# An antibody Fv against fumarylacetoacetase, substitution by substitution

An aspartate in a loop just beyond a lysine-bearing helix was the most distinctive residue of this site on metazoan fumarylacetoacetase, since both antibody chains converged on it. The labels of better and worse binding below rest on no affinity experiment: they are predictions, as are the structures.

Target sequence, possibly a single domain: MSFISIPKNCHFSYQNLPYGIFCSPNNLKPRPGVAIGNHVLDLSVIKHLFQGPLMKNVQDVFSEETLNRFMSLGKDCWHEARKTLKSLLSADNPILRDDVTLRSKAFVPLDTVTMHLPAKLVYK

Starting Fv: VH: QVQLQQSGPELEKPGASVKISCKASGYDLDDAIINWVKQSHGKSLEWIGLIVLFLSLTSYNQKFRGKATLTVDKSSSTAYMDLLSLTSEDSAVYFCARINYDKRRDHYWGSGTPVTVSS VL: DIELTQSPAIMSASPGEKVTMTCSASSSVNYVHWYQQKSGTSPKRWIYDTSNLDSGVPGRFSGSGSGNSYSLTISSVEAEDDATYYCQQIFSSPKTFGSGTKVEIK

Numbering runs sequentially along each chain. Antibody residues are marked heavy or light, and unmarked residues belong to the target.

That aspartate, D92, began with a salt bridge to heavy R104, packing from heavy I99 and light I90, and a hydrogen bond from light K95 to its backbone. On the helix, heavy D30 paired with K83 and heavy D102 with K86, while heavy Y101 lay against K86 and S87. CDR-H2 covered Q51, T84, P94 and I95, and CDR-L3 reached R97 and D98. Each step was compared with the working design, the best up to that point.

## Step 1: light F91D

Light F91D was favored by the calculation and entered the working design. The phenylalanine in CDR-L3 had only grazed R97, whereas the aspartate hydrogen-bonded to it through its own backbone. A small polar side chain may have let the loop settle closer to the arginine.

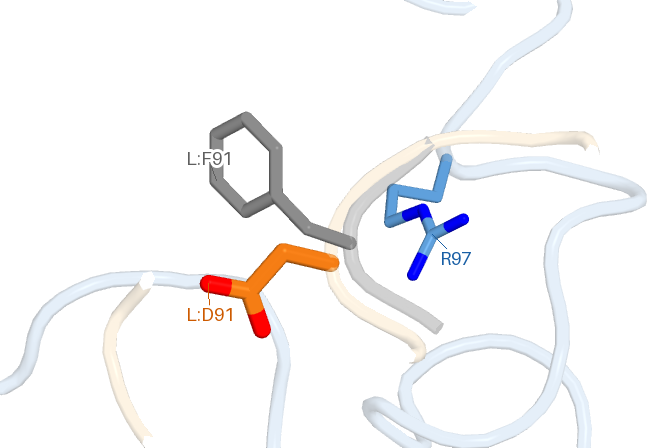
Light F91D beside R97, with the old side chain gray, the new one orange and target residues blue. The close-ups each come from a single predicted structure, whose polar contacts are dashed; a bond that most other predictions lack is treated as absent in the text.

## Step 2: heavy S59T, Y101N and R104T

With heavy S59T, Y101N and R104T, the Fv was predicted to bind far worse, and the set was dropped. Heavy T59 packed more closely on P94 and I95, but CDR-H3 gave up a great deal. Heavy N101 touched S87 and S90, without the tyrosine's hydrogen bonds to Y14 and K83 or its packing on K86. Heavy T104, short and neutral, could not replace the salt bridge to D92, and heavy D102 lost K86. These losses probably mattered, though their shares could not be separated.

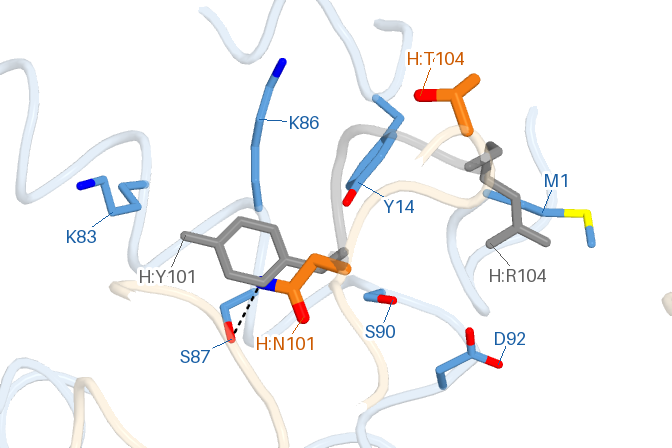
Heavy Y101N and R104T with Y14, K83, K86, S87 and D92.

## Step 3: heavy L55N

Heavy L55N left predicted binding about the same and was not kept. The CDR-H2 leucine had packed on Q51 and T84. Asparagine retained only Q51, which heavy L57 now also touched, suggesting that this spot did not require a hydrophobic side chain.

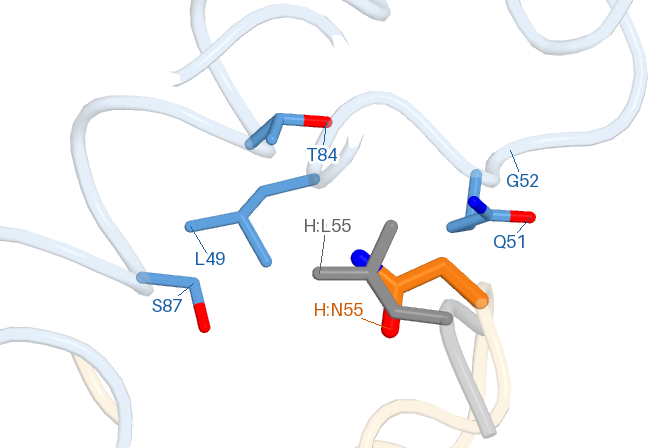
Heavy L55N near Q51 and T84.

## Step 4: heavy S59G, light I90L and S93R

The calculation strongly disfavored heavy S59G with light I90L and S93R, so the working design stood. Heavy G59 only brushed I95. Light L90 kept its backbone bond to R97 but stopped packing on D92. Light R93 rested against D98 without forming a salt bridge, and the serine's backbone bond was gone. Light D91 and K95 also lost their hydrogen bonds, so the combination appeared to unseat CDR-L3.

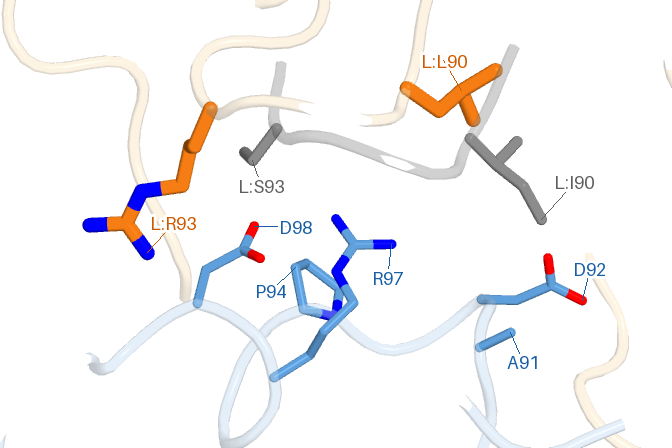
Light S93R and I90L with D92, R97 and D98.

## Step 5: light D91N

By the model, light D91N was about as likely to bind as the working design, and aspartate stayed. The backbone bond to R97 survived removal of the charge. This suggested that the gain in step 1 owed more to size or polarity than to electrostatic attraction.

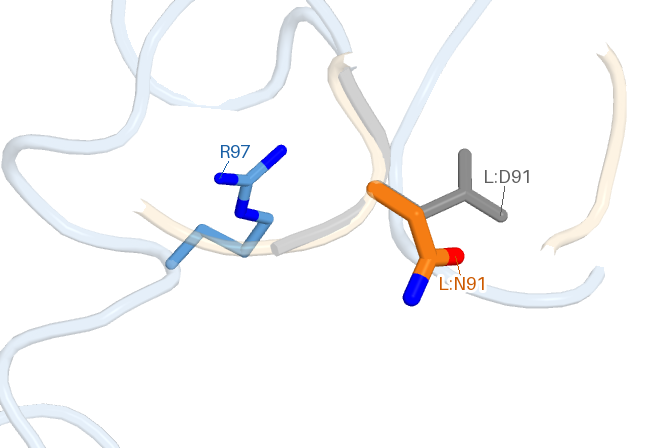
Light D91N beside R97.

## Step 6: heavy Y101F

Heavy Y101F was predicted to bind better and was carried forward. Removing the hydroxyl cost the hydrogen bond to the K83 backbone, but the ring now packed on K83 as well as K86 and S87, and the backbone bond to Y14 remained. Lysine has a long hydrocarbon stem beneath its charge, and these stems plausibly suited a nonpolar ring.

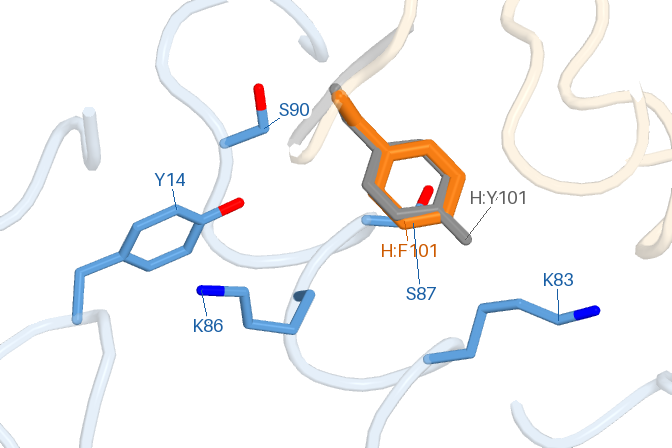
Heavy Y101F with Y14, K83, K86 and S87.

## Step 7: heavy F101E

Heavy F101E made the Fv less likely to bind, by the model, and was discarded. Glutamate might seem a natural partner for the lysines, yet it paired with neither and merely skimmed N93. The ring's contacts vanished, and the light chain lost contacts with M1, D92 and R97. The ring had apparently helped to position the whole Fv.

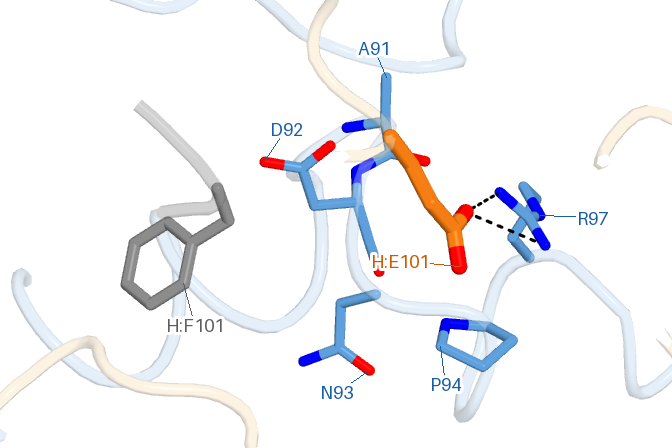
Heavy F101E with D92, N93 and R97, the old binder laid onto the new pose.

## Step 8: heavy D30K and F101T, light D91W

Heavy D30K and F101T together with light D91W were disfavored by the calculation and set aside. Heavy K30 lost the aspartate's faint contact with K83, although heavy D31 formed a salt bridge there. Light W91 kept the backbone bond to R97 and added packing on F3. Heavy T101 reached only S90, leaving Y14 and the lysines. Losing the ring was a plausible cause, but it was not isolated here.

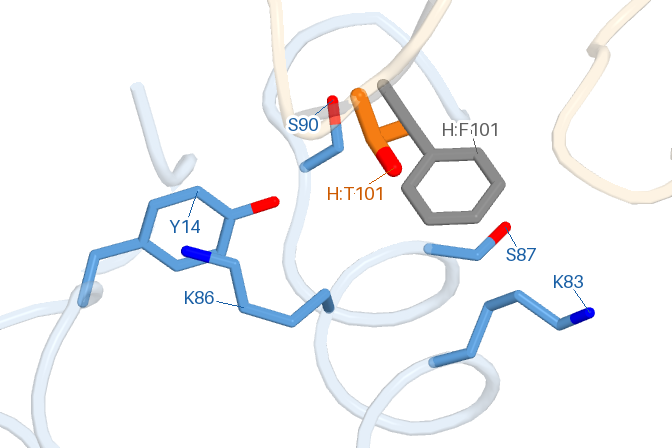
Heavy F101T with Y14, K83, K86, S87 and S90.

## Step 9: heavy D31N, L50F and L55Y

Predicted binding was far worse with heavy D31N, L50F and L55Y, and none was retained. Locally, each looked productive: heavy N31 hydrogen-bonded to K83, heavy F50 spread from P94 onto N93 and I95, and heavy Y55 moved from Q51 and T84 to E80 and K83. However, heavy F54 came off K83 and T84. The added bulk may have displaced CDR-H2.

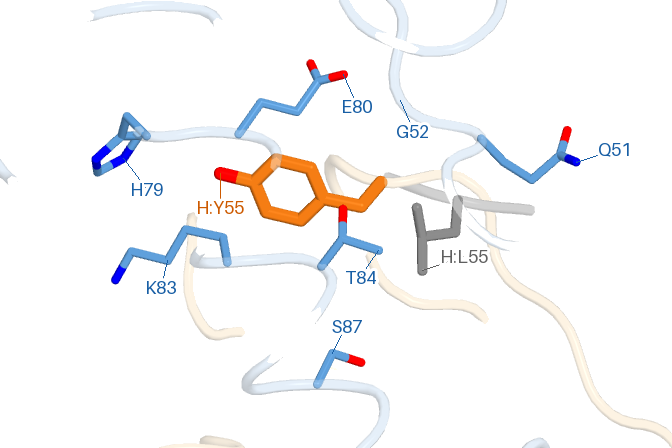
Heavy L55Y with Q51, E80, K83 and T84.

## Step 10: heavy I33F

The calculation was indifferent to heavy I33F, and isoleucine remained. It had only light contact with N93, while phenylalanine extended from CDR-H1 across S87, S90, D92 and N93. There seemed to be room for a ring, but the contacts did not explain why it brought no gain.

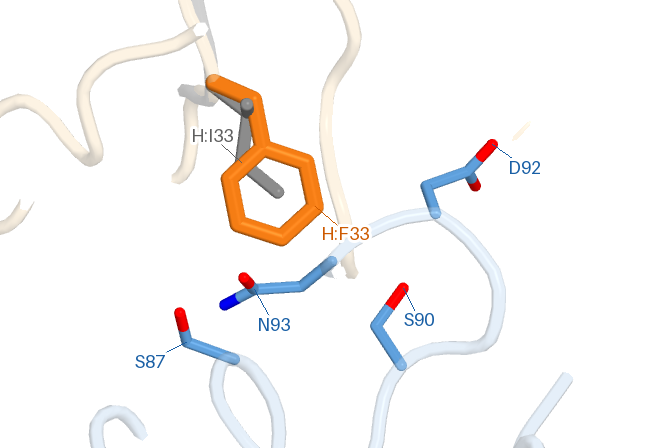
Heavy I33F with S87, S90, D92 and N93.

## Step 11: heavy L50F

On its own, heavy L50F was far less likely to bind, by the model, and was rejected. Leucine had packed on P94, but the variant could not be placed reliably on the target, so its contacts were unknown. This substitution may have accounted for much of the decline in step 9.

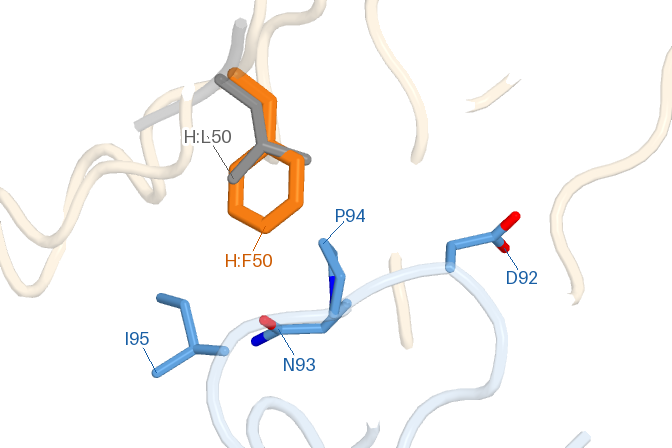
Heavy L50F near N93, P94 and I95.

## Step 12: heavy L50Y

Heavy L50Y was predicted to bind far worse, and leucine stayed. Again its packing on P94 gave way to an uncertain binding mode. The shared result for both rings suggested a size or shape limit at the base of CDR-H2.

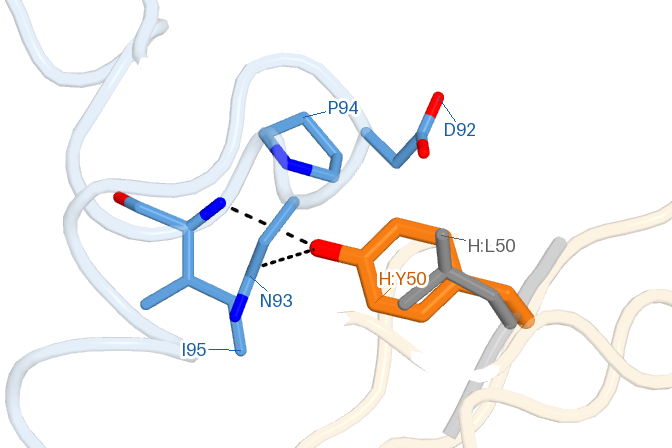
Heavy L50Y near N93, P94 and I95.

## Step 13: heavy I33F, L55N and D102E

The calculation favored heavy I33F, L55N and D102E together, and they joined the working design. Heavy F33 again spanned S87, S90, D92 and N93, and heavy N55 kept Q51 while releasing T84. Heavy E102 preserved the K86 salt bridge with a longer side chain. Elsewhere, heavy D30 and D31 engaged K83 and heavy S59 packed on P94. Heavy I33F and L55N had each been neutral alone, but heavy D102E was never tested singly, so the gain could have come from its reach or from the combination.

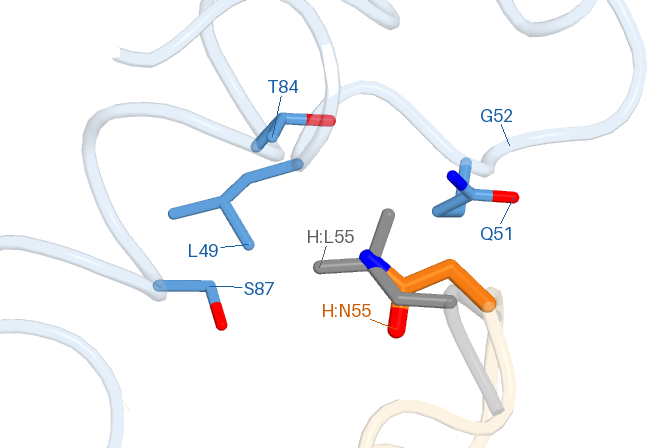
Heavy L55N, one of this step's substitutions, near Q51 and T84.

## Step 14: heavy F101L, light D91W and K95H

Heavy F101L combined with light D91W and K95H was strongly disfavored by the calculation and was not adopted. Heavy L101, though hydrophobic, held only S87. Light W91 maintained the backbone bond to R97. Light H95 sat loosely by P94 and R97 without the lysine's bond to the D92 backbone, and heavy I99 also left D92. Both the helix and loop contacts thinned, but no single substitution could be blamed.

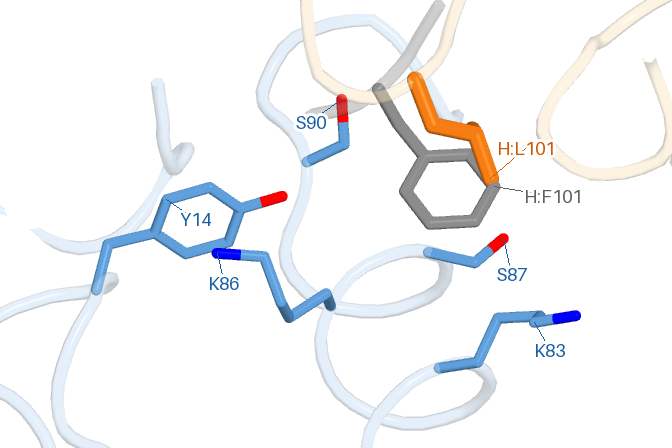
Heavy F101L with Y14, K83, K86 and S87.

## The final design

The design from step 13 was the best overall, carrying light F91D and heavy I33F, L55N, Y101F and D102E. It was predicted to bind far better than the start, with a confidently modelled interface.

Final Fv: VH: QVQLQQSGPELEKPGASVKISCKASGYDLDDAFINWVKQSHGKSLEWIGLIVLFNSLTSYNQKFRGKATLTVDKSSSTAYMDLLSLTSEDSAVYFCARINFEKRRDHYWGSGTPVTVSS VL: DIELTQSPAIMSASPGEKVTMTCSASSSVNYVHWYQQKSGTSPKRWIYDTSNLDSGVPGRFSGSGSGNSYSLTISSVEAEDDATYYCQQIDSSPKTFGSGTKVEIK

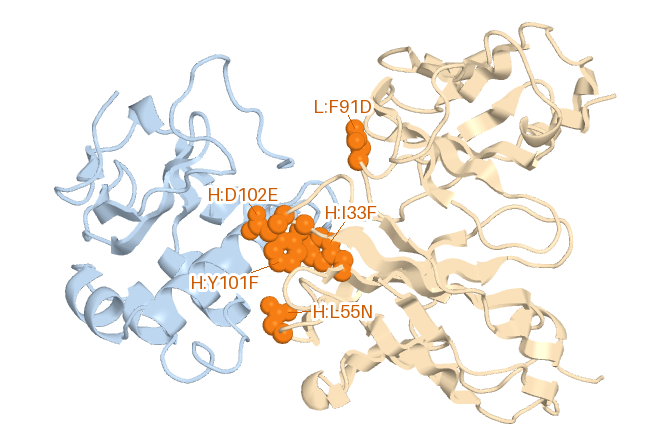
The final complex, with the target pale blue, the binder pale orange and side chains that differ from the start as orange spheres.

## What this target wants

On the helix, the predictions favored an aromatic ring at heavy 101, preferably phenylalanine, lying on K83, K86 and S87. Acidic side chains at heavy 31 and 102 met the lysine charges, and heavy F54 covered K83 and T84.

Around D92, the favored designs kept heavy R104 for the salt bridge, heavy I99 and light I90 for packing, and light K95 for the backbone bond, although none was varied alone. Light 91 suited a small polar residue beside R97, with light S93 bonding to D98. Heavy 33 accepted a ring, and heavy 55 accepted asparagine.

The predictions argued against aromatics in place of heavy L50 and against glutamate at heavy 101. Every combination that removed the ring there, or the light K95 bond to D92, was also disfavored. Extra contacts alone were a poor guide to predicted binding.